The target is a peptidase inhibitor family I36 protein from Streptomyces.

Target sequence: MRVQLATLGSAAALVLALGTASAQPASAAPAAGWDRCPNGYFCIFDGVDGNGTIAWFRSGSPDLRGQSMDNRTSSYWNRNGDQWALYDGYNYGSGCFTVHSGARANLPSRFPSLDNVFSSLQKGGCG

Starting nanobody, numbered sequentially along the chain rather than by an antibody scheme: QVQLVETGGGLVQAGGSLRLSCVASGGTDSIYAIGWFRQAPGKERDFVAGIEWRDGSTYYQDSVKGRFTISRDNAKNTVYLQMNSLKPEDTAVYYCKADVYVDYRHYRFPYVWGRGTLVTVSS

The two are predicted to dock like this:
Amino acid sequence: MRVQLATLGSAAALVLALGTASAQPASAAPAAGWDRCPNGYFCIFDGVDGNGTIAWFRSGSPDLRGQSMDNRTSSYWNRNGDQWALYDGYNYGSGCFTVHSGARANLPSRFPSLDNVFSSLQKGGCG
Amino acid sequence: QVQLVETGGGLVQAGGSLRLSCVASGGTDSIYAIGWFRQAPGKERDFVAGIEWRDGSTYYQDSVKGRFTISRDNAKNTVYLQMNSLKPEDTAVYYCKADVYVDYRHYRFPYVWGRGTLVTVSS
Repeated sequence: MRVQLATLGSAAALVLALGTASAQPASAAPAAGWDRCPNGYFCIFDGVDGNGTIAWFRSGSPDLRGQSMDNRTSSYWNRNGDQWALYDGYNYGSGCFTVHSGARANLPSRFPSLDNVFSSLQKGGCG
Repeated sequence: QVQLVETGGGLVQAGGSLRLSCVASGGTDSIYAIGWFRQAPGKERDFVAGIEWRDGSTYYQDSVKGRFTISRDNAKNTVYLQMNSLKPEDTAVYYCKADVYVDYRHYRFPYVWGRGTLVTVSS
């Protein structure tokens, strides 16, 4: 008879493999998706819902190839206190898109023409 | 294309209140956010408060939290800034800004500014 492990997905701190995690002080599995974005940072993700490769910033990047995120952003979360500008060109060039403090979205569903287009970003909104 | 008109500025004593209005017209279906900014003489234009068009989420600069409230009336395409407990350092020209989403393959202008309304807070 094969033993099947049931995953109780939403409980923070639960690691269900082999049951040994219950003997440890409140260790949490890393939160999936959005919660990987540190407080005080601007975060971009190559998947929707904060999934996939993450990069985070306090001031910006003139070239997202440096973070392996060029043309890969599919969601974002601005946990920084300022507006941020995302650009489809390098060095803050070409089209500009403003993200307000606290704003979070999936690009394919909300702003489909902006999915996978950004190449630079910086603190401070467009214009 | 989107146009914005601010009203409600004026002279008020410290501790008083004002309500600013930003009326949007023309192409308003493309707006995804509206914000209030202010510019004191000799200073750069600073963010004050913003509101997301779709879900109504609001954002505030720390210096105005608890004193200012941004809100909207979608039927009137109007965003309000209720300013309470005003201080002399709130004196500025207040501008409304709309962030607009268009097909970025054409690189159209992604924002519009209003003309501004002056707020003067006397001590």

All structures here are computed, and every statement about binding rests on a prediction of interface quality rather than a measurement.

## Candidate 1: positions 103 and 110

The nanobody's CDR3 takes valine in place of Asp103, which grazes the target's Ser113, and tryptophan in place of Pro110, which rests against the target's Cys96. This variant's affinity is estimated to be far lower than that of the running best, here the starting design. No reliable binding arrangement emerges. Losing proline's rigidity or aspartate's polarity could disturb the loop, but the two effects cannot be separated.

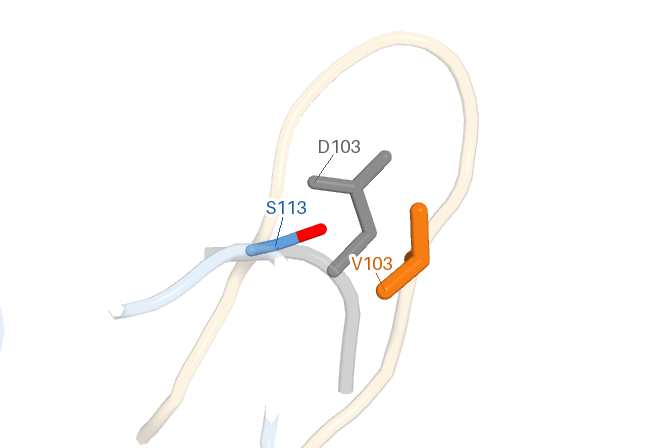
Valine in place of Asp103 near the target's Ser113, with the old side chain gray, the new one orange and target residues blue. In every panel, a dashed line is a polar contact in that particular model; the description keeps to bonds found in a majority of the models.

## Candidate 2: position 101

This candidate has leucine in place of CDR3's Tyr101, which packs against the target's Phe111 and Leu114 and hydrogen-bonds to the side chain and backbone of its Ser113. Modelling suggests much poorer binding, and the nanobody's placement becomes uncertain. Leucine is hydrophobic but lacks both the ring and the hydroxyl, a pairing this partly polar site probably needs.

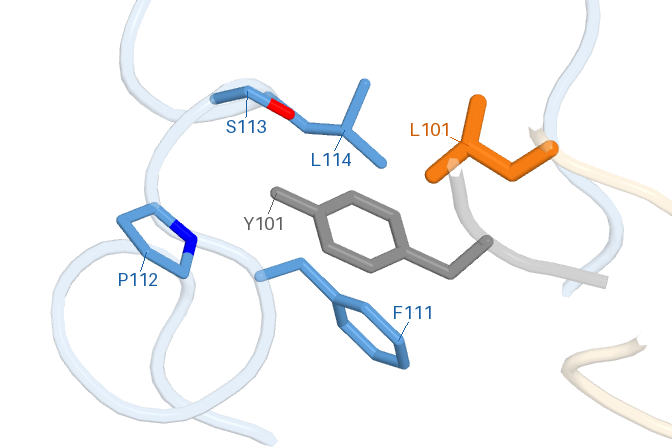
Leucine in place of Tyr101, with target residues Phe111, Pro112, Ser113 and Leu114.

## Candidate 3: position 101

Next comes lysine in place of Tyr101, the contact with the target's Phe111, Ser113 and Leu114. Following this edit, predicted binding is sharply reduced, with no dependable pose. Lysine can donate hydrogen bonds, but its flexible, charged side chain is likely a poor stand-in for a ring among hydrophobic neighbours.

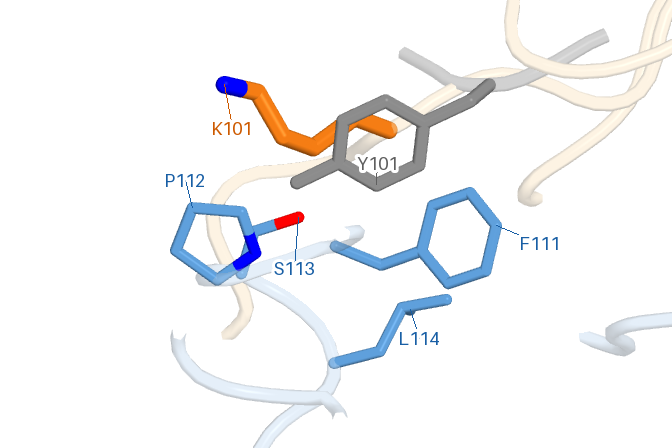
Lysine in place of Tyr101, beside the target's Phe111 to Leu114.

## Candidate 4: position 99

The edit is histidine in place of Asp99, a CDR3 residue that lies against the target's Thr98 and hydrogen-bonds to it and to His100. The variant's affinity is estimated to be far below that of the running best. Its contacts cannot be read with confidence. A short, negatively charged hydrogen-bond acceptor probably fits these polar partners in a way a larger ring cannot.

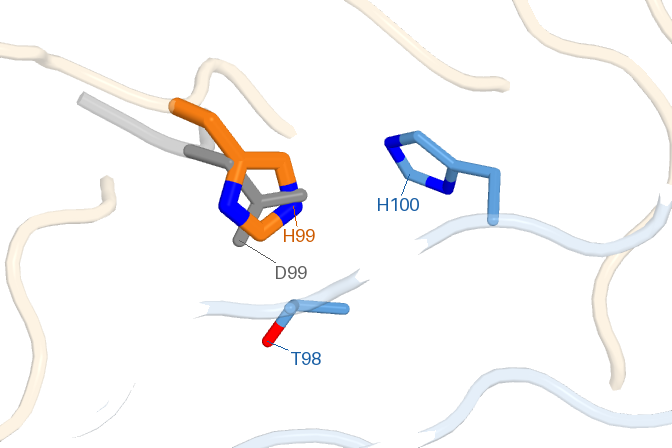
Histidine in place of Asp99, with the target's Thr98 and His100.

## Candidate 5: positions 107 and 111

CDR3 receives arginine in place of Tyr107, which leans on the target's Gly95, and phenylalanine in place of Tyr111, which covers the target's C-terminal Cys126 and Gly127. The calculation suggests poorer binding, and the docking is unresolved. One edit trades a ring for a charge and the other removes a hydroxyl; either might be responsible.

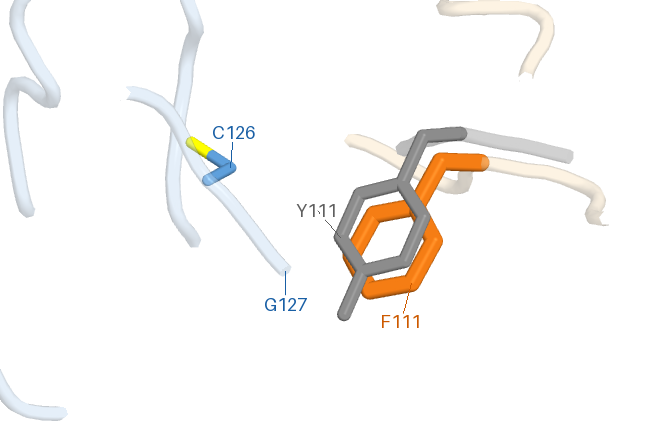
Phenylalanine in place of Tyr111, with the target's Cys126 and Gly127.

## Candidate 6: position 101

Here tryptophan stands in place of Tyr101, which both packs and hydrogen-bonds along the target's Phe111 to Leu114 stretch. After the edit, computed binding is greatly reduced and no trustworthy complex forms. Aromatic character alone seems insufficient: the indole is wider and holds its polar group in a different place.

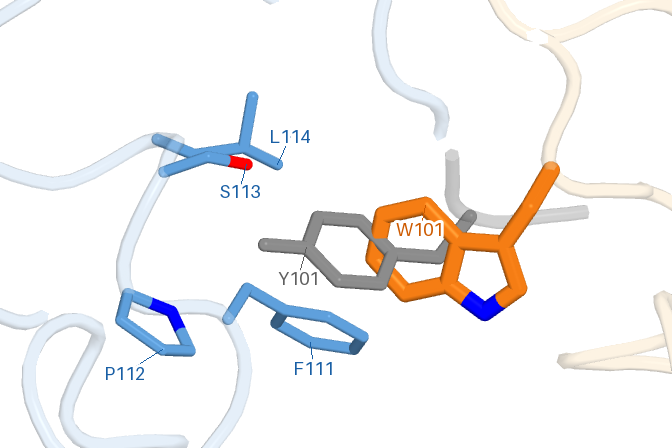
Tryptophan in place of Tyr101, near the target's Phe111, Pro112, Ser113 and Leu114.

## Candidate 7: position 101

Phenylalanine in place of Tyr101 keeps the ring that meets the target's Phe111 and Leu114 and removes the hydroxyl. Affinity is estimated to be much lower than that of the running best, again without a settled pose. Since only the hydroxyl differs, its hydrogen bonds to the target's Ser113 are probably central, which also fits the leucine, lysine and tryptophan results.

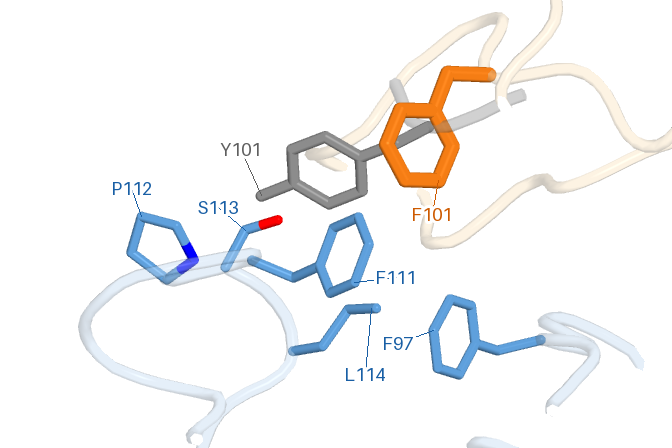
Phenylalanine in place of Tyr101, with the target's Phe97 and Phe111 to Leu114.

## Candidate 8: positions 54 and 99

This candidate pairs methionine in place of CDR2's Arg54, which lies against the target's Arg110 despite their like charges, with tyrosine in place of Asp99, the partner of the target's Thr98 and His100. Modelling points to far poorer binding, with no clear placement. Any relief of charge repulsion may be masked by losing Asp99, as the histidine result would suggest, though neither edit is isolated here.

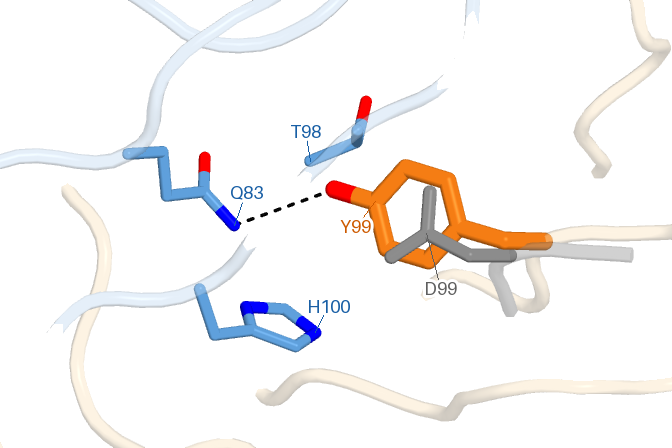
Tyrosine in place of Asp99, with the target's Gln83, Thr98 and His100.

## Candidate 9: position 102

The edit is alanine in place of CDR3's Val102, which only brushes the target's Ser113. With it, predicted binding drops steeply and the pose becomes unreliable. So light a contact does not explain the loss; the branched valine may help shape the loop that presents Tyr101.

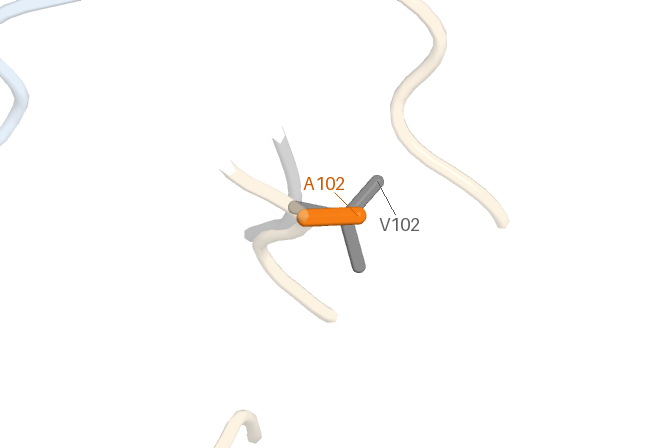
Close-up of alanine in place of Val102, with no target residue near enough to be drawn.

## Candidate 10: position 106

CDR3 takes arginine in place of His106, which has no lasting contact with the target. This variant's affinity is estimated to be higher, and it becomes the running best. Arg106 makes no persistent contact either, and the nanobody's Pro110 stops packing on the target's Cys96. The contacts do not account for the gain, which might come from loop shape or longer-range electrostatics.

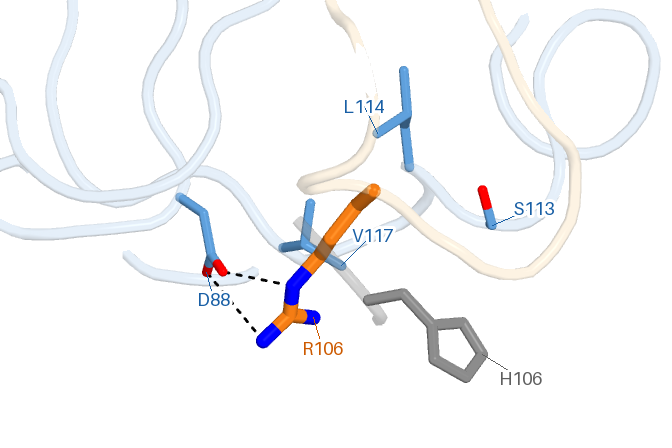
Arginine in place of His106, with the old binder laid onto the new pose and the target's Asp88, Ser113, Leu114 and Val117 shown.

## Candidate 11: position 108

On the Arg106 design, tyrosine goes in place of Arg108, another CDR3 residue without a regular target partner. The prediction suggests essentially unchanged binding, and the edit is not kept. Tyr108 skims the target's Gly95 while the nanobody's Tyr107 lets go of it, and a backbone hydrogen bond to the target's Ser113 passes from the nanobody's Tyr104 to its Asp103. These exchanges plausibly cancel out.

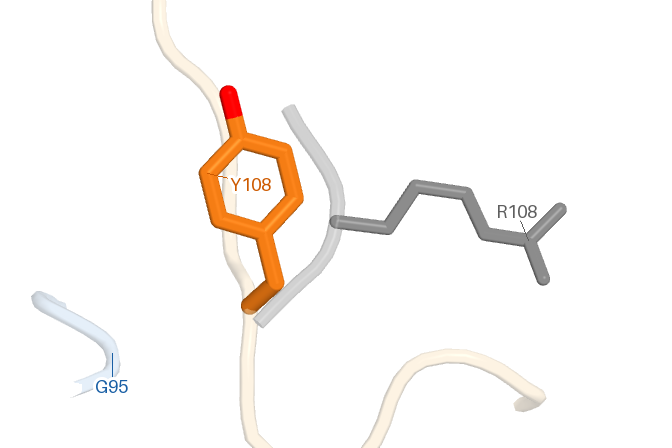
Tyrosine in place of Arg108, near the target's Gly95.

## Candidate 12: positions 99 and 106

Leucine in place of Asp99, which packs on the target's Thr98 and hydrogen-bonds to its His100, comes with histidine in place of Arg106, which has no stable contact. Following these edits, modelled binding is heavily reduced, and no credible pose remains. Restoring histidine undoes an earlier gain, so the blame may be shared. Still, leucine is close to aspartate in size but cannot hydrogen-bond through its side chain, consistent with position 99 needing a carboxylate.

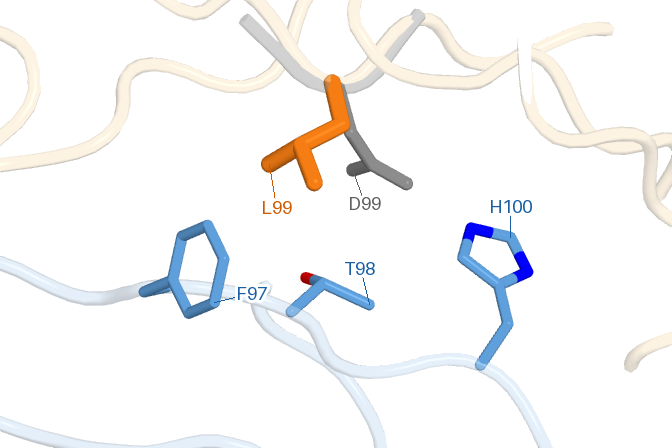
Leucine in place of Asp99, laid onto the earlier design's pose, with the target's Phe97, Thr98 and His100.

## Candidate 13: positions 52 and 59

CDR2 receives methionine in place of Glu52, which forms a salt bridge with the target's Arg110, and tryptophan in place of Tyr59, which lies along the target's His100 to Ala103. Affinity is estimated to be far lower than that of the running best, and the arrangement is left in doubt. Methionine cannot keep the salt bridge and tryptophan may crowd the target, but their shares are unknown.

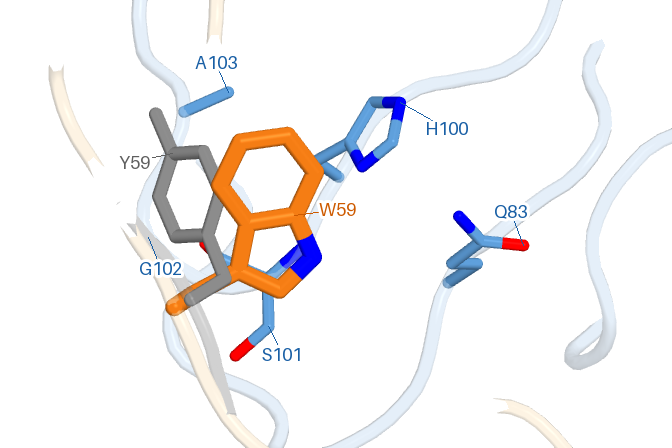
Tryptophan in place of Tyr59, laid onto the earlier design's pose, with the target's Gln83 and His100 to Ala103.

## Candidate 14: positions 108 and 109

Tyrosine in place of Arg108 is combined with leucine in place of Phe109; neither old CDR3 residue touches the target consistently. Modelling suggests better binding, and both edits join Arg106 in the running best.

Neither new side chain holds a contact. The nanobody's Pro110 returns to the target's Cys96, while its Tyr104 loses the backbone hydrogen bond to Ser113 and its Tyr107 leaves Gly95. Because Tyr108 alone makes little difference, the gain probably needs Leu109, alone or with Tyr108, and may reflect a resettled loop.

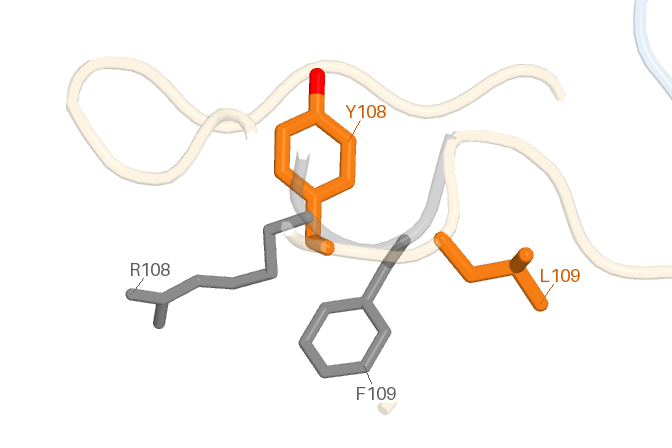
Tyrosine in place of Arg108 and leucine in place of Phe109, with no target residue close enough to appear.

## Candidate 15: position 111

The edit is aspartate in place of Tyr111, whose ring rests on the target's Cys126 and Gly127. Following it, predicted binding is strongly reduced. Asp111 only grazes the target's Thr98 and Cys126, and the nanobody's Ala33 and Pro110 lose their packing on His100 and Cys96 respectively. Its Tyr108 picks up the target's Asp88, Gly95 and Leu114, apparently without compensating. A small charged group probably cannot replace tyrosine's broad surface here.

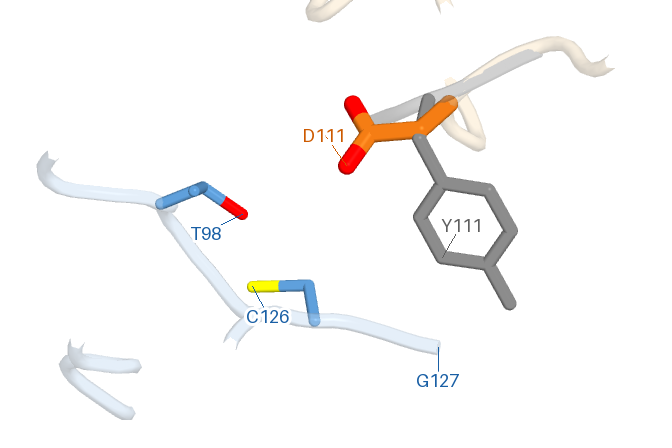
Aspartate in place of Tyr111, with the target's Thr98, Cys126 and Gly127.

## Candidate 16: position 97

This candidate has asparagine in place of Lys97, a CDR3 residue that hydrogen-bonds to the backbone of the target's Cys126. Its affinity is estimated to be well below that of the running best, a large loss that leaves no convincing pose. Asparagine is probably too short to reach that backbone, and it lacks a positive charge to complement the nearby C-terminus.

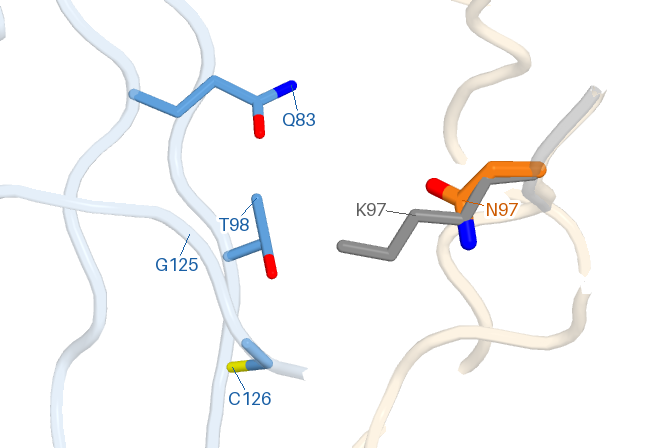
Asparagine in place of Lys97, laid onto the earlier design's pose, with the target's Gln83, Thr98, Gly125 and Cys126.

## Candidate 17: position 33

CDR1 takes glycine in place of Ala33, which packs against the target's His100. The calculation suggests better binding, and the edit is kept. Gly33 hardly meets His100, but the nanobody's Glu52 now packs on it, Tyr32 on the target's Thr98 and framework Phe47 on its Gln83, while Tyr59 loses Gly102. Removing the methyl group may let the surrounding residues seat more closely.

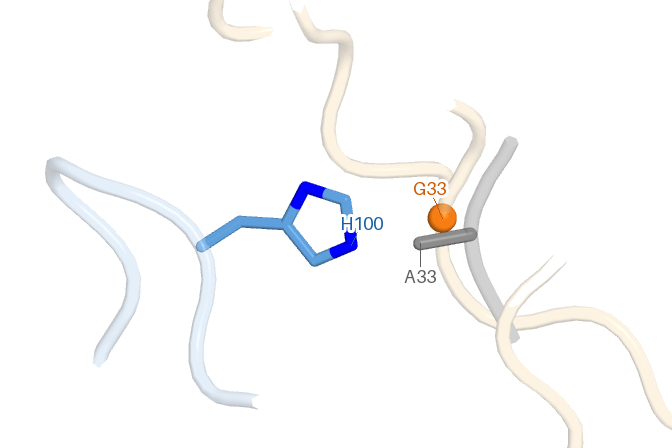
Glycine in place of Ala33, beside the target's His100.

## What the predictions favor

The overall best carries Gly33, Arg106, Tyr108 and Leu109. It is predicted to bind far better than the starting nanobody, with a confidently modelled interface.

Final sequence: QVQLVETGGGLVQAGGSLRLSCVASGGTDSIYGIGWFRQAPGKERDFVAGIEWRDGSTYYQDSVKGRFTISRDNAKNTVYLQMNSLKPEDTAVYYCKADVYVDYRRYYLPYVWGRGTLVTVSS

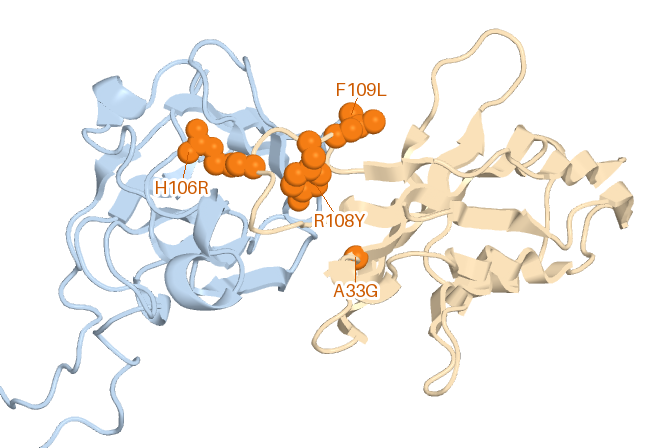
The whole final complex, with the target pale blue, the binder pale orange and side chains that differ from the start as orange spheres.

The predictions favor a CDR3 that places precise polar groups beside aromatic packing. The nanobody needs tyrosine at 101, packing on the target's Phe111, Pro112 and Leu114 and hydrogen-bonding to Ser113. A small acid at 99 appears to suit the target's Thr98 and His100. The target's C-terminus is best met by long, positive Lys97 and the ring of Tyr111.

Around this core, the nanobody's Tyr32 covers the target's Phe97, Thr98, His100 and Phe111, Glu52 pairs with Arg110, Tyr59 hydrogen-bonds to Gln83 and His100, and Pro110 rests on Cys96. These are worth retaining, though none is tested alone.

The predicted gains come from minimal bulk at nanobody position 33 and from residues at 106, 108 and 109 that make no sustained contact. The edits to avoid are replacing Tyr101, even with another aromatic, putting bulky or hydrophobic residues at 99, shortening Lys97, placing an acid at 111, and trimming Val102 merely because it touches so little.